# Editing a minibinder against a lobster pentatricopeptide repeat protein

The surface this binder covered was mostly helical and largely hydrophobic, with polar and charged groups scattered around it. It belonged to pentatricopeptide repeat-containing protein 2, mitochondrial-like isoform X1, from Homarus americanus, and the sequence used may represent only one domain.

Target sequence: MSMSAVLFTCRNILHKVPRTRGSGLSTPLWPSGCHHLFTPAALGLDNFTEVRERTAFQFTNMSDKFKMRMEEIIASKGKTMIFTEDLKNVVHLAEAKDEDLSLVMEMTKKFNQQHQGLRFGAFVFGPVVMRMYHHLNQPDAALQALQTKELDGFFDQMVSFQLAMDLLYKNERYQDVLDVFDLLQDKRI

Starting 65-residue minibinder: YEKEFKKLFKLSKKMKGTKDQEALVEFLEYIMEFIQAYVDYQIAKLEGLSPEERKAYLKREGLIF

Predicted complex (target, then binder):
């Protein structure tokens, strides 16, 4: 099957899809650029930025102390609980540097492990962590997180996949976008 | 939507490893539009739910805390 035949089939599939009232203008085949469909507001990125700013203000001059305390909890390898508030704070305080990304990953793994017996808790945080990777422009970390066995099920939300695909697309990681899309085949979303 | 997803997954396998980057980008844009339409459909199904039910859905999807 040629690439033109593939694209023609895609057009026919999209023609069958119901459109929301938000596209009241006559829509051509596919408008230029996907940023019209994956806006920051649609992905929750505006709200994430807002919470991030509030968290930074709340932790003025205390962010490094908080991160050091979280590092101590991780290093202890004990059974110290990672609380919902701790994960929320570290995710919104993280910067694009290896120390922060590693801390968030280890806290996320520990949080997920500690809450495996809870029916719904761990799934709420998948999108928040992925929004962090998107905000910090970390496509490799996002892709790695989706492939992390300790986090199986953690990112089982459609918005988490949208965030990862958008991040990868914006970084011209097109084959990786396909790989993320193929992961949806194995999910119950 | 399930049947349409299955068709797109089959087409994705044909696009894997392609060297035609322009066609790949166009295909990805179709996929992303389709996913957005699916998400919009799921959100529209929330019409008629109580404020508590909508809030629970939004938390589950990670849109709010």
């Amino acid at each position: 099957m040629s690439m033109s035949a593939v694209l023609f089939t895609c057009r026919n599939i999209l023609h069958k899809v119901p459109r929301t009232r938000g596209s009241g203008l006559s829509t051509p085949l596919w408008p230029s650029g996907c940023h019209h469909l994956f806006t920051p507001a649609a992905l929750g990125l505006d709200n994430f930025t807002e919470v991030r700013e509030r968290t930074a203000f709340q932790f003025t001059n205390m962010s490094d102390k908080f991160k050091m305390r979280m590092e101590e909890i991780i290093a202890s390898k004990g059974k110290t609980m990672i609380f919902t508030e701790d994960l929320k704070n570290v995710v919104h305080l993280a910067e694009a540097k290896d120390e922060d990304l590693s801390l968030v990953m280890e806290m996320t793994k520990k949080f997920n492990q500690q809450h495996q017996g809870l029916r719904f808790g761990a799934f709420v945080f998948g999108p928040v962590v992925m929004r962090m990777y998107h905000h910090l422009n970390q496509p490799d970390a996002a892709l790695q997180a989706l492939q992390t066995k300790e986090l199986d099920g953690f990112f089982d939300q459609m918005v988490s996949f949208q965030l990862a695909m958008d991040l990868l697309y914006k970084n011209e990681r097109y084959q990786d976008v396909l790989d993320v899309f193929d992961l949806l085949q194995d999910k119950r979303i | 939507y399930e049947k349409e997803f299955k068709k797109l997954f089959k087409l994705s396998k044909k696009m894997k490893g392609t060297k035609d980057q322009e066609a790949l980008v166009e295909f990805l844009e179709y996929i992303m539009e389709f996913i957005q339409a699916y998400v919009d459909y799921q959100i529209a199904k929330l019409e008629g739910l109580s404020p508590e039910e909508r809030k629970a859905y939004l938390k589950r999807e990670g849109l709010i805390f």

The binder's first two helices lay against the target's N-terminal helix, around V6 to L14, and a later stretch running from M158 to Q185. All structures here were computed, so every effect on binding is a prediction rather than a measurement. Each trial was made on the best design so far, called the working design, and compared with it.

## Trial 1: F5L

Applied to the starting design, F5L was predicted to be binding-neutral. In the binder's first helix, leucine rested against target F181 just as phenylalanine had, suggesting that this contact did not require an aromatic ring. F5 stayed.

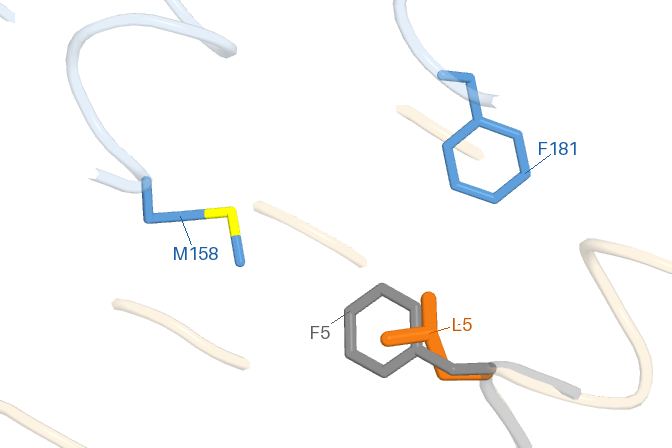
F5L beside target M158 and F181, with the old side chain gray, the new one orange and target residues blue. Only one of the repeated predictions is pictured each time, with dashes for its possible hydrogen bonds; the text counts only contacts that most of the models share.

## Trial 2: F9Y/Y41L

Next came F9Y/Y41L, which helped predicted binding. Binder Y9 kept phenylalanine's contacts with target F181 and Q185, gave up L184, and added a hydrogen bond to the Q185 backbone. In the second helix, Y41 had made no lasting contact, while its leucine replacement grazed target T20. The backbone of binder E61 also gained a hydrogen bond to target R131.

Tyrosine plausibly suited a spot with both nonpolar surface and an available backbone group, but neither edit was tested alone. Both entered the working design.

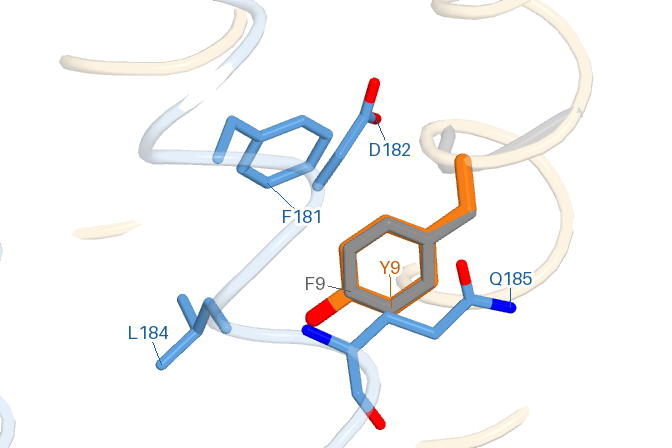
F9Y with target F181, D182, L184 and Q185.

## Trial 3: E4Q

E4Q was probably a neutral change for modeled binding. Both side chains lay against target I13, so the charge at this first-helix position seemed dispensable. Elsewhere, salt bridges to target R188 and D182 appeared while binder Y9 lost its hydrogen bond. The edit was not kept.

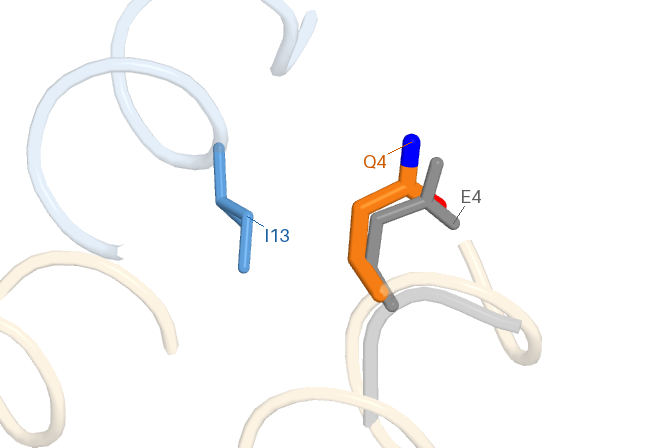
E4Q next to target I13.

## Trial 4: A37L

For this binder, A37L was computed to be binding-neutral. The second-helix alanine had only brushed target V17 and R19, and leucine made fuller contact with both. That extra contact with a target loop brought no evident benefit, so A37 remained.

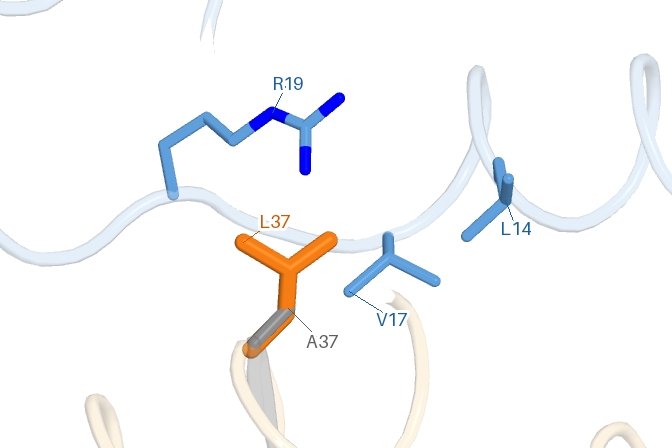
A37L near target L14, V17 and R19.

## Trial 5: Y30S

With Y30S, predicted binding appeared essentially unaffected. Binder Y30, in the second helix, had covered target L7, C10, R11 and L14 and hydrogen-bonded to R11. Serine only skimmed C10 and L14. The tyrosine apparently contributed less than its contacts suggested, though it stayed in the working design.

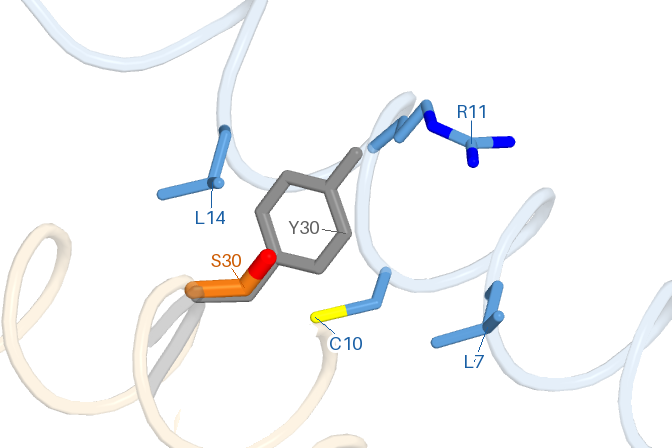
Y30S facing target L7, C10, R11 and L14.

## Trial 6: L24A/E33D

One would expect the L24A/E33D variant to bind more weakly than the working design. Binder L24, near the start of the second helix, had nestled against target Y174, Q175 and L178, and alanine held none of these contacts. Farther along, E33D traded contact with target L14 for a salt bridge to R19.

Losing the leucine's hydrophobic coverage was a plausible cause, although aspartate also favors helices less than glutamate does. The pair was dropped.

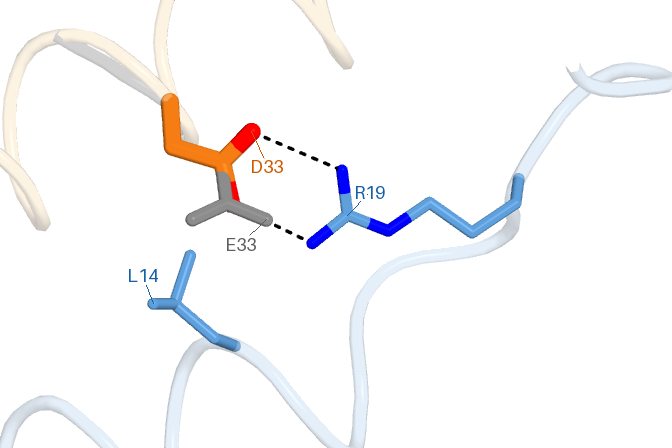
E33D with target L14 and R19.

## Trial 7: Y1D/Y9M/L11I/Q36V

Applied to the working design, Y1D/Y9M/L11I/Q36V strongly disfavored predicted binding. At the binder's N-terminus, aspartate lost tyrosine's contacts with target V17 and P18. Binder M9 touched target F181, D182 and Q185 but lacked the backbone hydrogen bond. Binder I11 retained target T9 while losing M1 and V6, and V36 lost both the contact with target F38 and the hydrogen bond to Q162.

With losses so widespread, no single edit could be blamed. None was kept.

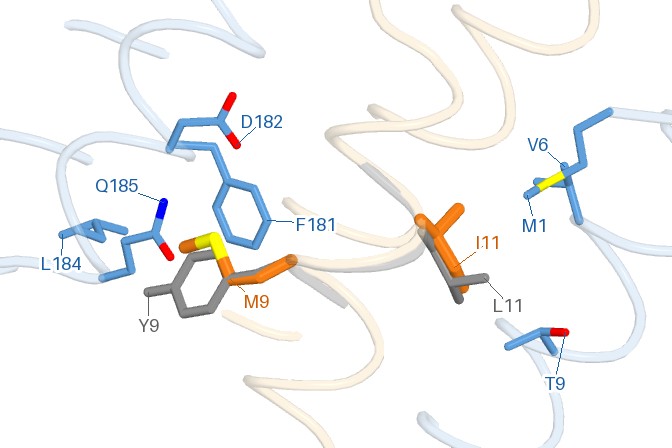
Y9M and L11I with target M1, V6, T9, F181, D182, L184 and Q185.

## Trial 8: K14N

Then came K14N, which left predicted binding about the same. Late in the binder's first helix, lysine had touched target M1, whereas asparagine touched V6. Neither target side chain offered a charged partner, which may explain why the positive charge was expendable. K14 stayed.

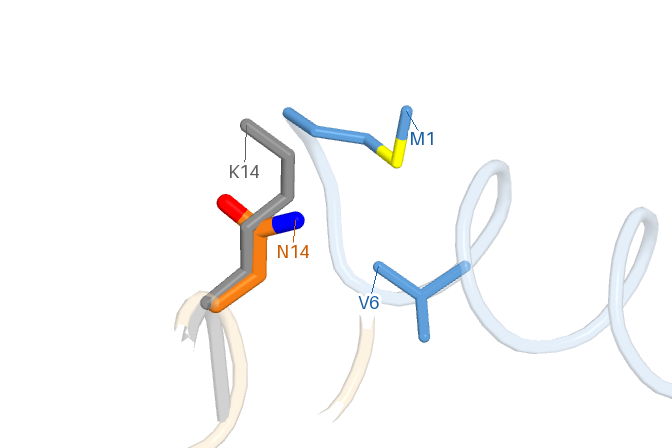
K14N near target M1 and V6.

## Trial 9: L28R/A44S

L28R/A44S was probably a much worse binder, judging by the prediction. Binder L28 had sat among target Y169, Y174, V177 and L178, and A44, farther down the second helix, had touched target T20. The variant could not be placed reliably, so its new contacts were unknown.

Forcing a long, charged arginine into that hydrophobic pocket seemed the likelier problem, but A44S could not be excluded. Both were discarded.

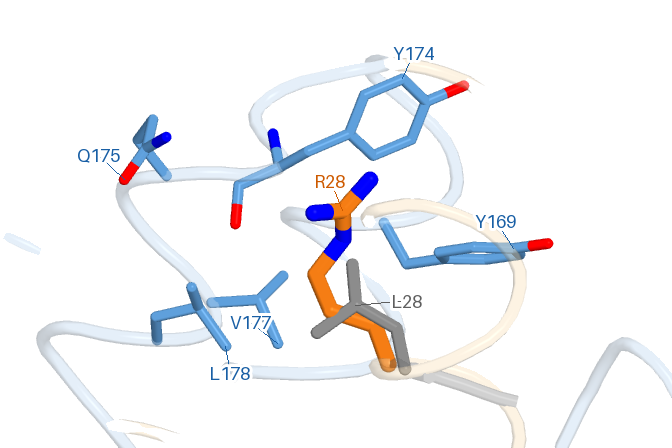
L28R with target Y169, Y174, Q175, V177 and L178.

## Trial 10: F65D

For this binder, F65D helped computed binding. The C-terminal phenylalanine had lain against target K88, H92, F125 and V128, whereas aspartate sat by F123. Binder L63 gained contact with target V159, and E61 lost its backbone hydrogen bond to R131.

The tail may have found a better resting place, although the contacts alone did not explain the gain. F65D was carried forward.

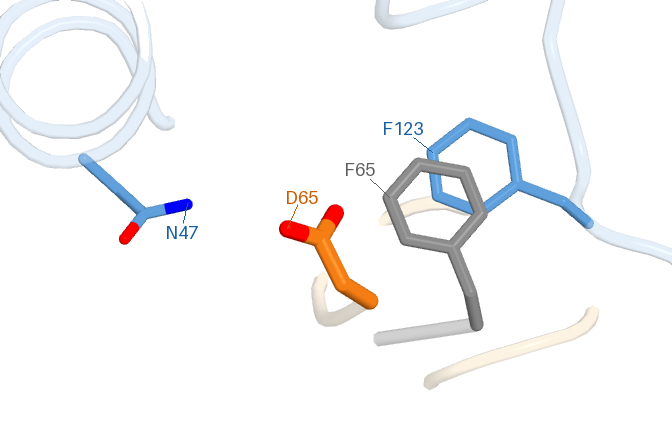
F65D near target N47 and F123, with the old binder laid onto the new pose.

## Trial 11: Y1L/D20V/M32F/D65M

With Y1L/D20V/M32F/D65M, predicted binding appeared greatly diminished. Beforehand, binder Y1 had touched target V17, D20 had grazed M3, M32 had fitted against F38, M165 and Y169, and D65 had met F123. The model gave no trustworthy arrangement for the variant.

A rigid ring may have fitted poorly where flexible methionine had been, but any of these edits could have contributed. The working design stood.

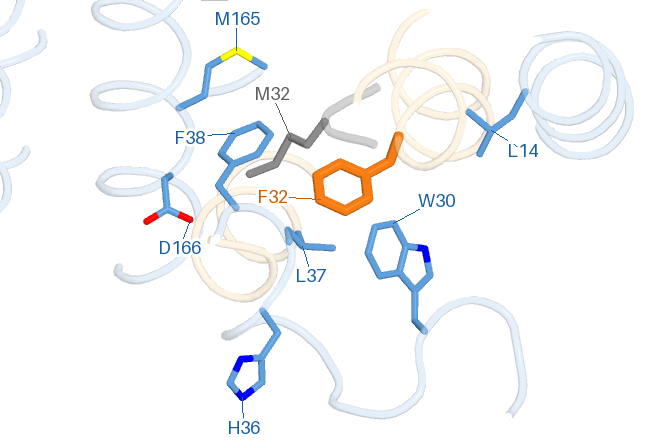
M32F with target L14, W30, H36, L37, F38, M165 and D166, the variant laid onto the earlier design's pose.

## Trial 12: S12R/F34W

One would expect S12R/F34W to bind far more weakly than the working design. Binder S12, in the first helix, had touched target F181 and hydrogen-bonded to D182. Arginine contacted both and formed a salt bridge with D182. In the second helix, tryptophan kept F34's contacts with target L14 and V17 but lost I13.

These contacts did not account for so large a drop, though both replacements were bulkier and might have crowded the interface. Neither was kept.

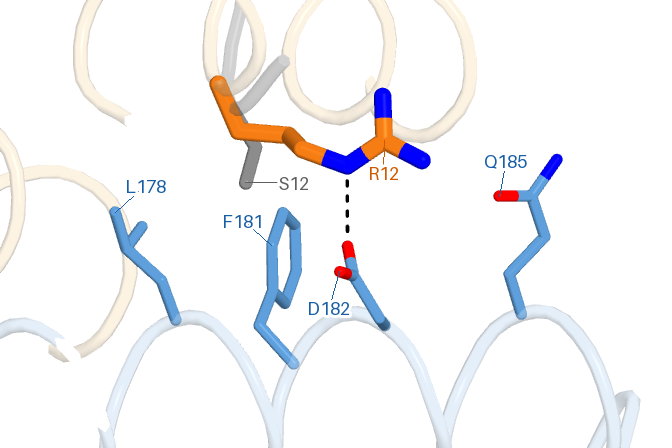
S12R with target L178, F181, D182 and Q185.

## Trial 13: D20G

Applied to the working design, D20G strongly disfavored modeled binding. Binder D20 had only brushed target M3, yet the glycine variant had no dependable placement on the target.

That slight contact hardly explained the result. D20 sat in the loop just before the second helix, where aspartate can cap a helix by hydrogen-bonding to its backbone. Such a structural role would also fit the earlier variant containing D20V, since neither valine nor glycine has a side chain that can do this. D20 stayed.

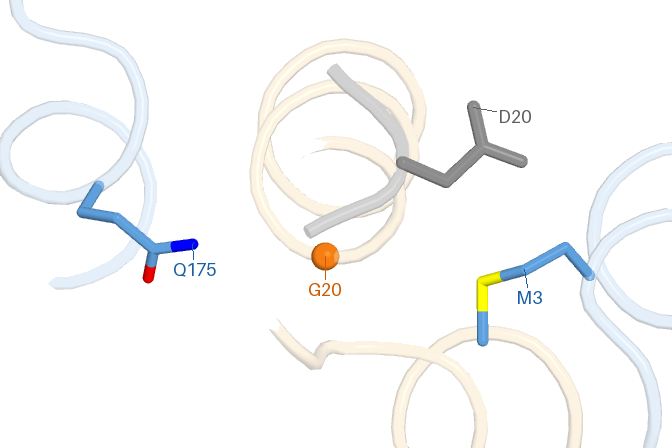
D20G near target M3 and Q175, with the variant laid onto the earlier design's pose.

## Trial 14: I35L/K59L

Next was I35L/K59L, which made no real difference to predicted binding. Binder L35 kept isoleucine's contacts with target M158, M165 and F181 and exchanged Q162 for L184, consistent with a site accepting either aliphatic shape. In the third helix, position 59 grazed target V124 as either lysine or leucine. The pair was not adopted.

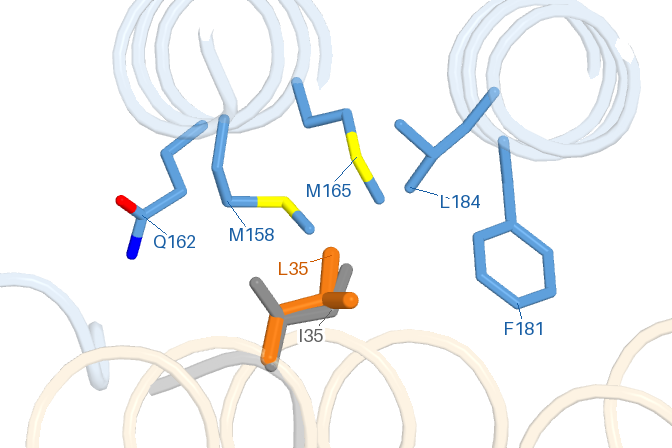
I35L among target M158, Q162, M165, F181 and L184.

## Trial 15: L28Q/A37T/Y38L/R60G

L28Q/A37T/Y38L/R60G was probably a far worse binder, according to the model. Binder Q28 reached the same pocket residues as leucine, and T37 touched target V17 more fully than alanine had. Y38L weakened contact with target M158, while R60G lost a glancing contact with Q157 but still skimmed V124. Hydrogen bonds from binder S12 to target D182 and from the G17 backbone to Q175 also disappeared.

Burying a polar amide at position 28 could have been costly despite unchanged neighbors, as could putting glycine in the third helix. The causes were not separable, and all four edits were dropped.

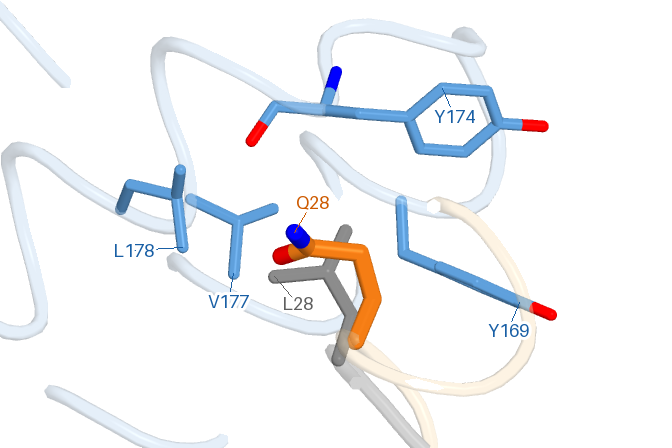
L28Q among target Y169, Y174, V177 and L178.

## Trial 16: K7Q/Q21S/L28V/Q42N

For this binder, K7Q/Q21S/L28V/Q42N helped predicted binding. Binder Q7 lay against target I13 as lysine had, and V28 preserved the contacts with target Y169, Y174, V177 and L178. Q21S removed a faint contact with Y174, while position 42 had no persistent target partner before or after. Binder V25 lost contact with Y169.

Valine kept the pocket's occupant hydrophobic, unlike arginine or glutamine. Still, the contacts did not explain the improvement, and no edit could claim it alone. All four joined the working design.

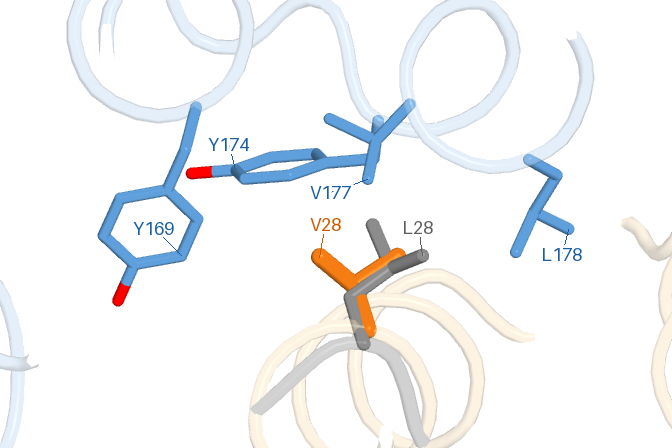
L28V among target Y169, Y174, V177 and L178.

## Trial 17: Q7E/Y30D

With Q7E/Y30D, computed binding appeared about unchanged. Binder E7 kept the contact with target I13. D30 lost tyrosine's contact with target L7 but retained C10, R11 and L14, with a salt bridge to R11 in place of the hydrogen bond. Alongside Y30S, this suggested that position 30 tolerated quite different side chains. Neither edit was kept.

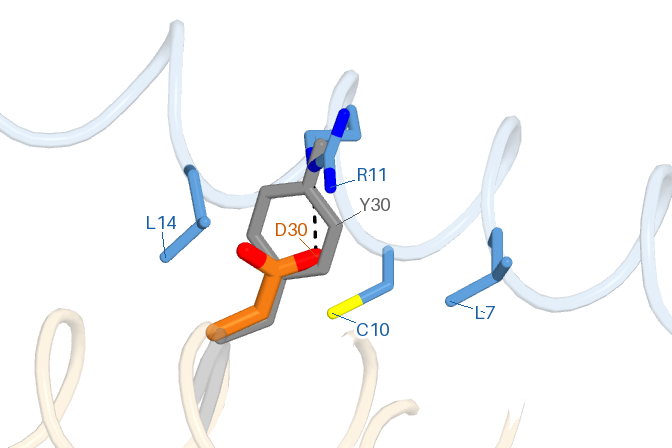
Y30D facing target L7, C10, R11 and L14.

## The resulting design

The best design overall came from trial 16 and carried K7Q/F9Y/Q21S/L28V/Y41L/Q42N/F65D. Its interface was modeled with confidence, and its predicted binding was far better than that of the start.

Final sequence: YEKEFKQLYKLSKKMKGTKDSEALVEFVEYIMEFIQAYVDLNIAKLEGLSPEERKAYLKREGLID

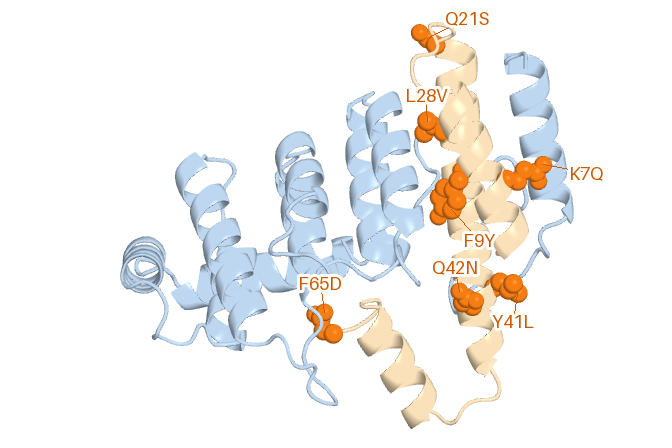
The final complex, with the target pale blue, the binder pale orange and side chains that differ from the start as orange spheres.

## What this target wants from a binder

The predictions favored a hydrophobic face spread across two helices. Binder L24 and V28 covered the region around target Y174 and L178, M32 lay against F38, M165 and Y169, and F5, L8, I31 and I35 surrounded F181. Binder L11, M15, F27 and F34 covered the target's N-terminal helix. Several of these positions were never edited, so their importance was inferred from contacts alone.

Around that face, the favored designs had tyrosine at 9 bonding to the target's Q185 backbone, a small serine at 12 bonding to D182, and glutamine at 36 bonding to Q162. Single edits gave the clearest support for aspartate over glycine at 20 and over phenylalanine at 65. Binder positions 4, 5, 14, 30 and 37 tolerated replacement.

The predictions argued for keeping position 28 aliphatic and preserving the loop aspartate. Changes to avoid, with the caveat that they came in combinations, were arginine or glutamine at 28, alanine at 24, and extra bulk at 12, 32 or 34. A new salt bridge or a fuller contact was not enough by itself to improve predicted binding.